Designing a minibinder against a glyoxalase/bleomycin resistance/extradiol dioxygenase family protein

Target, from Alphaproteobacteria (possibly one domain of the protein): MSEPLAASHTAPKFAAANPGALANWYEAMLGFPHKAIFEDGAYAIVRRGDLTLHFWQCRDRKIAENTACYTELRSVSDLNALHAEWFARAQQSGFHPGRIEPEPQDQTGHGMREFHVWDPAGNLIGFGANLET

Starting binder: SITAEMFVAFFGDAEELLDEFKYMLKNNVDPEYLKEVEEAVYEYLEENYPESLPRFEEILKEL

Here is the predicted structure of the unmutated complex.
């Protein structure tokens, strides 16, 4: 039996032509209150609650367009609230070329309510919550 | 808006930027945001990719 890893968390790494600009977008549009920008904008980190993302500089947009992560929220109520917050911001302009699905959908195959966000660099974040929460 | 000022920074080259700008014009994105993006795109191209200004102007004339 292997020992548990002594890790505190895992953070996805998302590609961006300009990581600093993408971090600013997450702060302004998705309400990520913690932001650190390094290497004159060639690397950045954002965090909101338990979700931490790293951005690395990559000018090939196809890399971002094939990069994804999935985040499980604690309850359907939390998922609905987050979606409502972000959809309202998307309606106020400035989300494009980022996008968000207009409403969460129930995925009966695995018992989750889900929605997806694409950031302006093309990276995908799925959000889900167990329907029994 | 601040995201209109950031728009040009999301793309790796002028071709991708102009492709997305053309898409926005064709798909009825908010006109006020589009004006802000248009201004940001013009300034960016004038400073960094002046050879792409003719294509930018052509896109505006076609729509």
């Amino acid at each position: 039996m292997s020992e548990p890893l002594a890790a505190s968390h895992t953070a996805p790494k998302f590609a961006a032509a300009n990581p600093g600009a993408l971090a600013n977008w997450y702060e302004a549009m998705l309400g990520f209150p913690h932001k650190a920008i390094f290497e004159d904008g060639a690397y950045a980190i954002v965090r909101r609650g338990d979700l931490t993302l790293h951005f690395w500089q990559c000018r090939d947009r196809k890399i971002a367009e094939n990069t994804a992560c999935y985040t499980e929220l604690r309850s359907v109520s939390d998922l609905n609230a987050l979606h409502a917050e972000w959809f309202a911001r998307a309606q106020q302009s400035g989300f494009h070329p980022g996008r968000i699905e207009p409403e969460p959908q129930d995925q009966t195959g695995h018992g989750m309510r889900e929605f997806h966000v694409w950031d302006p660099a093309g990276n995908l974040i799925g959000f889900g919550a167990n329907l029994e929460t | 808006s601040i995201t209109a000022e950031m728009f040009v920074a999301f793309f790796g080259d002028a071709e991708e930027l102009l492709d997305e700008f053309k898409y926005m014009l064709k798909n009825n994105v908010d006109p006020e945001y589009l004006k802000e993006v248009e201004e940001a795109v013009y300034e960016y191209l004038e400073e960094n990719y002046p050879e792409s200004l003719p294509r930018f102007e052509e896109i505006l004339k076609e729509l």

All structures here are computed, so every binding effect is a prediction rather than a measurement.

1. The first design combines Ile2→Gly with Phe11→Arg and ranks worse than the starting binder, our initial reference. Binder Ile2 has no stable contact to lose, whereas Phe11 rests against target Arg61 and Pro97. An arginine there could repel Arg61, but the new complex cannot be modelled reliably, and the two replacements cannot be separated.

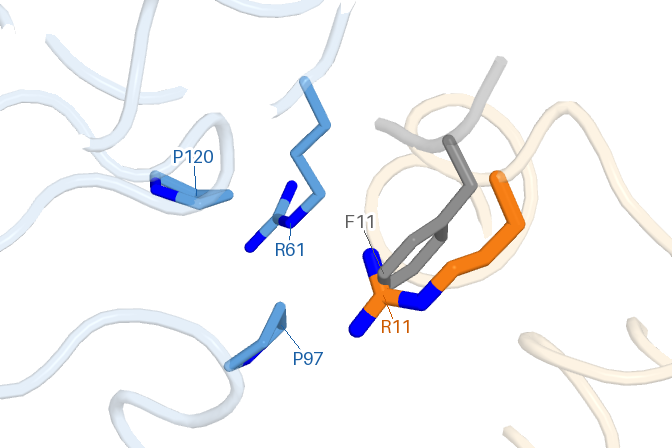
Phe11→Arg beside target Arg61, Pro97 and Pro120, with the old side chain gray, the new one orange and target residues blue. Only one of the repeated predictions is pictured each time, with dashes for its possible hydrogen bonds; the text counts only contacts that most of the models share.

2. For Phe10→Tyr with Tyr33→Leu, the predicted effect is negative. In the reference, Phe10 lies against target Ala21, Trp25 and Pro120, while Tyr33 touches target Ser93 and Gly94 and hydrogen-bonds to the His96 backbone. Adding a hydroxyl to a nonpolar patch could be costly, as could removing that bond. No dependable binding mode emerges to distinguish these possibilities.

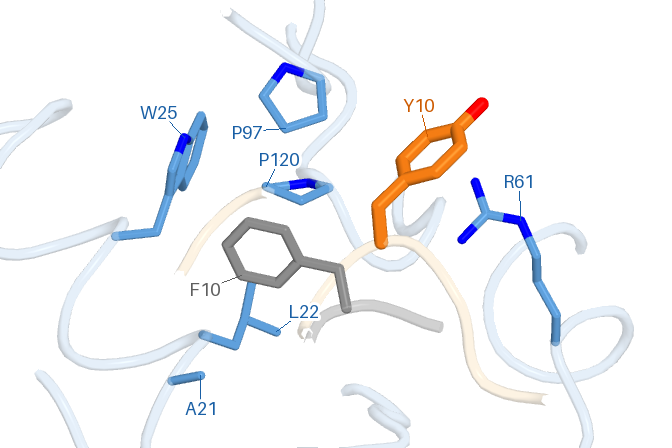
Phe10→Tyr with target Ala21, Leu22, Trp25, Arg61, Pro97 and Pro120.

3. Met6→Asp together with Ala9→Leu is expected to enhance affinity greatly. Both sit in the binder's first helix. Where methionine leans on target Asn24 and Trp25, aspartate hydrogen-bonds to Asn24 and touches Ala21. Leu9 keeps alanine's contact with target Asn18, adds a backbone hydrogen bond to it and reaches Ala21. Nearby, binder Ile2 takes over from Thr3 against target Met29, and binder Glu16 forms a salt bridge with target Arg61. Better polar pairing and fuller packing may both contribute, and the pair enters the reference.

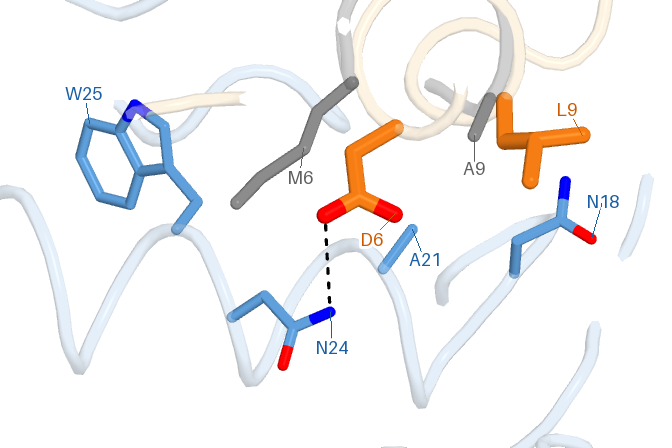
Ala9→Leu and Met6→Asp with target Asn18, Ala21, Asn24 and Trp25.

4. With Phe10→Leu, the modelled interface improves. Leucine meets the same target residues as the ring it replaces: Ala21, Leu22, Trp25, Pro97 and Pro120. This hydrophobic pocket evidently does not require an aromatic group, and a smaller side chain may settle into it more easily. Binder Glu20 also gains a salt bridge with target Arg99. Leu10 is carried forward.

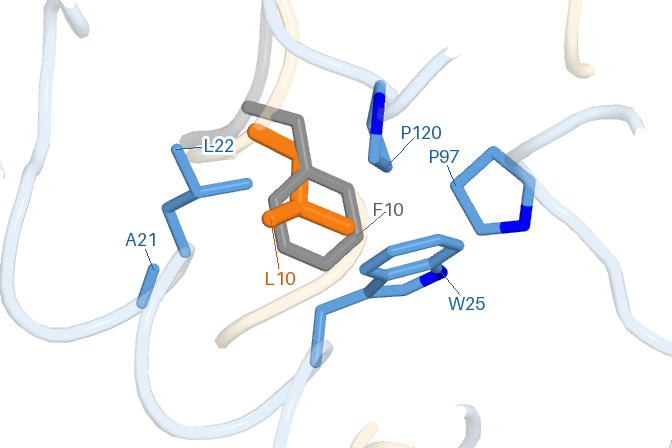
Phe10→Leu among target Ala21, Leu22, Trp25, Pro97 and Pro120.

5. Asn28→Ser is predicted to be tolerated, ranking about level with the reference. This loop asparagine has no lasting contact with the target, and serine only grazes target Gly94, which suggests a peripheral position. A few contacts of binder Ile2 and Glu20 disappear without an evident penalty. The reference keeps Asn28.

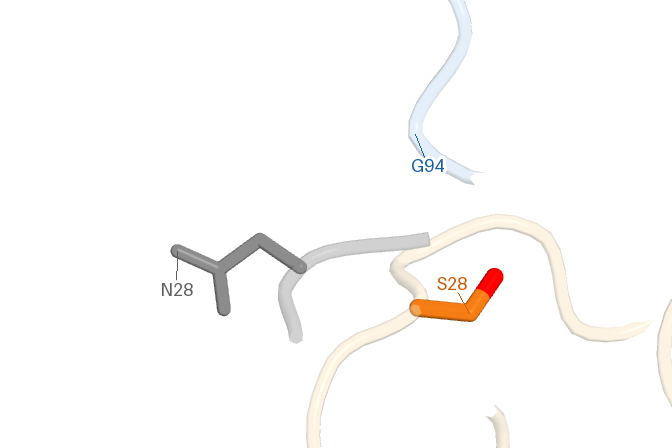
Asn28→Ser near target Gly94.

6. Glu16→Tyr plus Glu20→Met, both in the second helix, is predicted to be highly damaging. Tyr16 still touches target Arg61 but cannot form glutamate's salt bridge. Met20 contacts target Pro97, giving up a salt bridge with Arg99 and a backbone hydrogen bond with His96. Removing the charge at binder position 16 does relieve a close approach to target Glu65, but losing both ion pairs probably outweighs that.

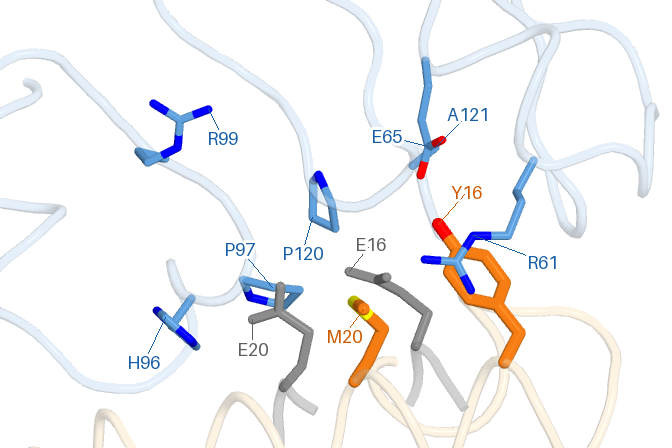
Glu16→Tyr and Glu20→Met with target Arg61, Glu65, His96, Pro97, Arg99, Pro120 and Ala121.

7. Gly12→Ala is expected to reduce affinity. The glycine, in the loop after the first helix, only brushes target Ala17 and Arg59. Alanine gains packing and a backbone hydrogen bond with Arg59, yet neighbouring Phe11 loses its backbone bond to target Arg61 and its contact with Pro120. Glycine may allow a loop shape that positions Phe11 well, so it stays.

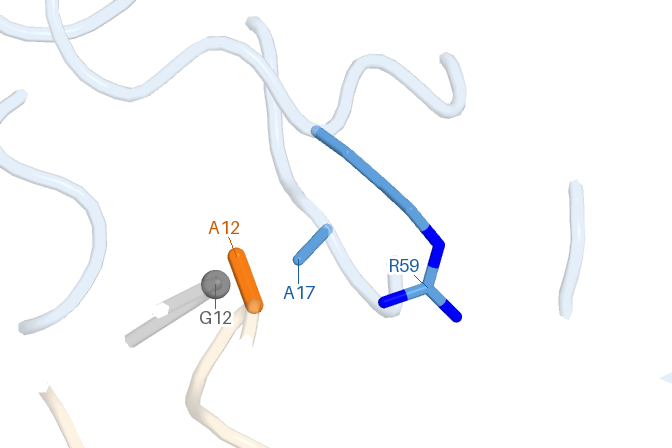
Gly12→Ala beside target Ala17 and Arg59.

8. The design with Ser1→Met ranks far worse. The terminal serine hardly reaches target Met29, while methionine settles against target Ser93. Further along the binder, Leu9 and Phe11 lose their backbone hydrogen bonds to target Asn18 and Arg61, and Phe11 leaves Pro120. The new contact may pull the first helix out of its preferred position.

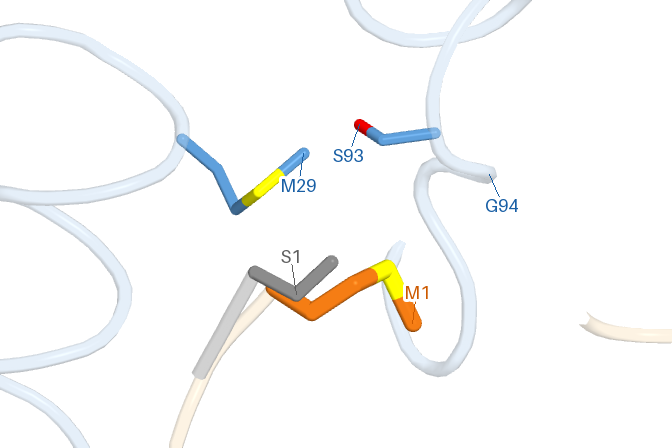
Ser1→Met with target Met29, Ser93 and Gly94.

9. When Phe11→Gln is paired with Met24→Tyr, the modelled interface deteriorates sharply. Phe11 covers target Pro97 and Pro120 and makes a backbone hydrogen bond with Arg61, whereas polar glutamine holds no consistent contact. Tyr24 lies against target Gly94 instead of methionine's partner, His96, and the binder shifts on the target. Losing the ring against the prolines is a plausible cause, though the bulky tyrosine may contribute.

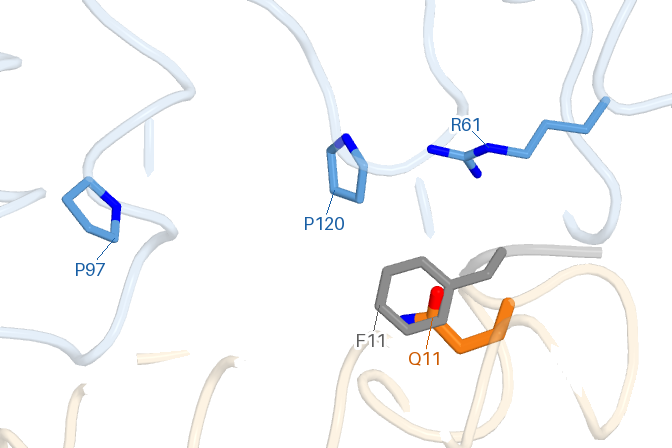
Phe11→Gln with target Arg61, Pro97 and Pro120.

10. Combining Gly12→Ala with Met24→Val has a strongly negative predicted effect. Ala12 again engages target Arg59, and binder Phe11 again loses its bond to target Arg61. Val24 leaves target His96 and makes only glancing contact with Phe95. Since Ala12 is already unfavorable alone, this result says little about valine by itself.

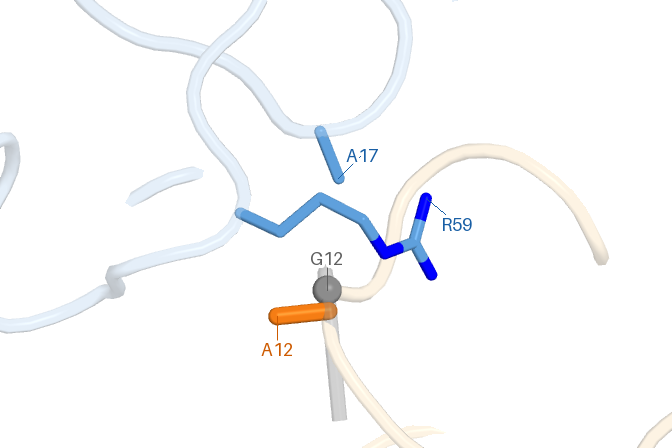
Gly12→Ala near target Ala17 and Arg59.

11. Ile2→Leu ranks worse than the reference. Both side chains touch target Trp25 and Met29, but leucine reaches Asn24 in place of Pro97. Binder Glu20 also loses its polar links to target His96 and Arg99. As the two residues are isomers, the position of the branch probably matters to the fit, and isoleucine is retained.

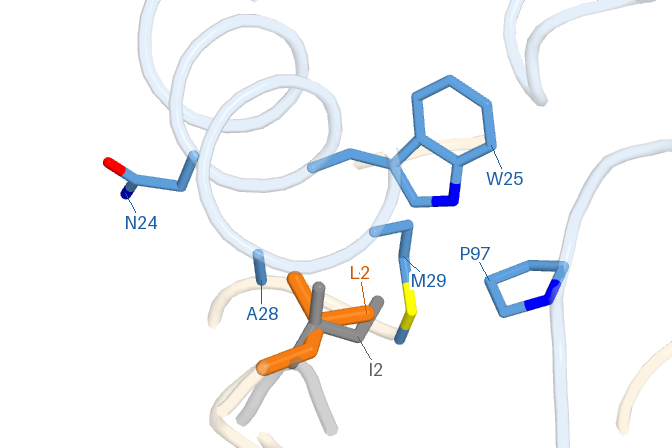
Ile2→Leu with target Asn24, Trp25, Ala28, Met29 and Pro97.

12. Phe11→Ile is expected to reduce affinity substantially. Isoleucine keeps the contact with target Pro97 but loses Pro120 and the backbone bond to Arg61. This replacement comes alone, so hydrophobicity by itself appears insufficient at this position. The reach and flat face of phenylalanine probably matter, which also fits the designs containing arginine and glutamine here.

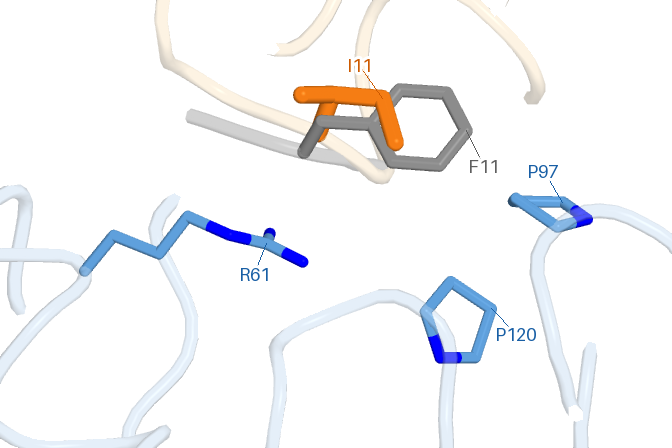
Phe11→Ile beside target Arg61, Pro97 and Pro120.

13. On its own, Met24→Val is predicted to be advantageous. The side chain trades target His96 for Phe95, and the binder repositions. Its Ile2 also reaches target Phe95, its Asp13 meets Arg61, and its Glu20 hydrogen-bonds to the His96 backbone, while its Phe7, Leu10 and Phe11 all release Pro97. A compact hydrophobic residue may let the binder close around Phe95. Val24 joins the reference, and the poor showing of design 10 now points to Ala12 or to the combination.

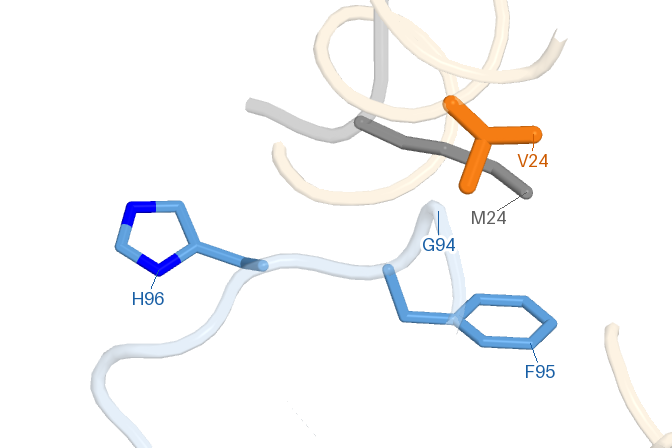
Met24→Val with target Gly94, Phe95 and His96.

14. Leu9→Gln with Tyr33→Leu ranks much worse. Gln9 preserves the backbone hydrogen bond to target Asn18 but lacks leucine's packing against it. In the third helix, Tyr33 rests on target Phe95, while the shorter leucine finds no stable partner. The binder moves, and its Phe11 loses target Arg61 and Pro120. Either loss of packing could be responsible.

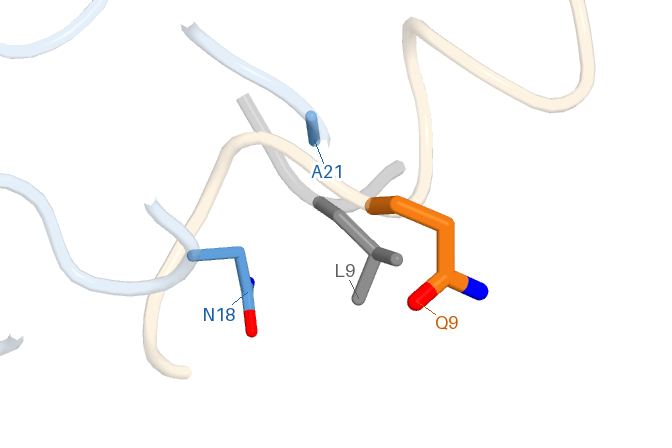
Leu9→Gln beside target Asn18 and Ala21.

15. The predicted effect of Asp6→Pro with Glu16→Ile is severely negative. Proline cannot reproduce aspartate's hydrogen bond to target Asn24 and may distort the first helix, while isoleucine cannot pair with the charge of target Arg61. The model gives no trustworthy placement of this binder, so both explanations rest on chemistry alone.

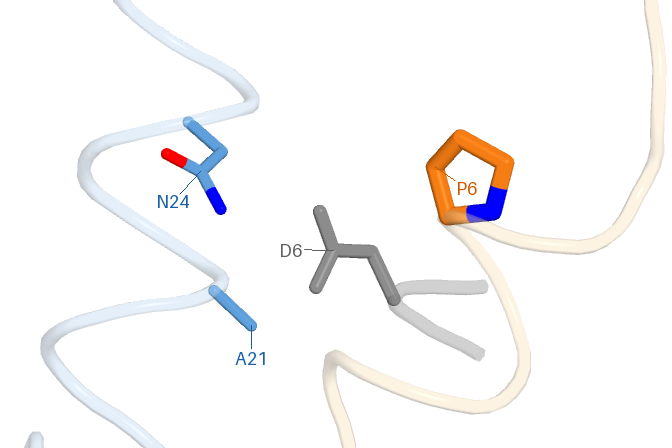
Asp6→Pro near target Ala21 and Asn24.

16. With Tyr23→Phe, the modelled interface deteriorates markedly. This second-helix tyrosine spans target Gly94, Phe95, His96 and Pro97, while phenylalanine retains only Phe95. Binder Glu20 also loses its packing and hydrogen bond with target His96. Only a hydroxyl is removed, so that group may help seat the ring along the target loop, although no hydrogen bond from it is evident.

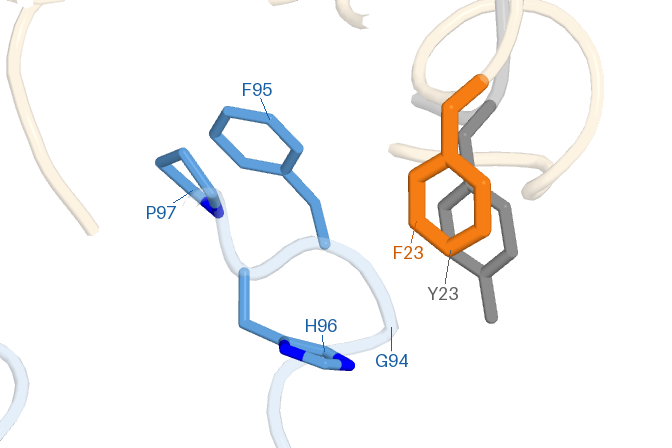
Tyr23→Phe with target Gly94, Phe95, His96 and Pro97.

The best overall is design 13, which carries Met6→Asp, Ala9→Leu, Phe10→Leu and Met24→Val. It ranks far better than the starting binder, and its interface is predicted with confidence.

Final binder: SITAEDFVLLFGDAEELLDEFKYVLKNNVDPEYLKEVEEAVYEYLEENYPESLPRFEEILKEL

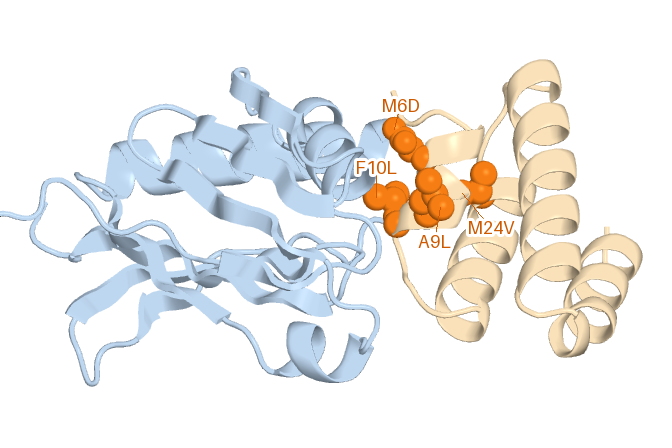
The whole final complex, with the target pale blue, the binder pale orange and side chains that differ from the start as orange spheres.

Against this target, the predictions favor hydrophobic residues of particular shapes. Binder Leu10 fills the pocket formed by target Ala21, Leu22, Trp25 and Pro120, with Ile2 against Trp25 and Met29. Binder Phe11 covers target Pro120 and bonds through its backbone to Arg61, apparently helped by Gly12. Target Phe95 gathers binder Ile2, Phe7, Tyr23, Val24 and Tyr33, with a compact side chain preferred at 24 and tyrosine at 23.

Around this core, the models favor binder Asp6 and Leu9 facing target Asn24 and Asn18, and binder Glu16 and Glu20 pairing with target Arg61 and Arg99, though these four are tested only in combinations. They argue against replacing the ring at binder position 11, stripping those acidic groups, removing the Tyr23 hydroxyl, moving the branch of Ile2, or enlarging positions 1 and 12, where new contacts come at the expense of existing ones.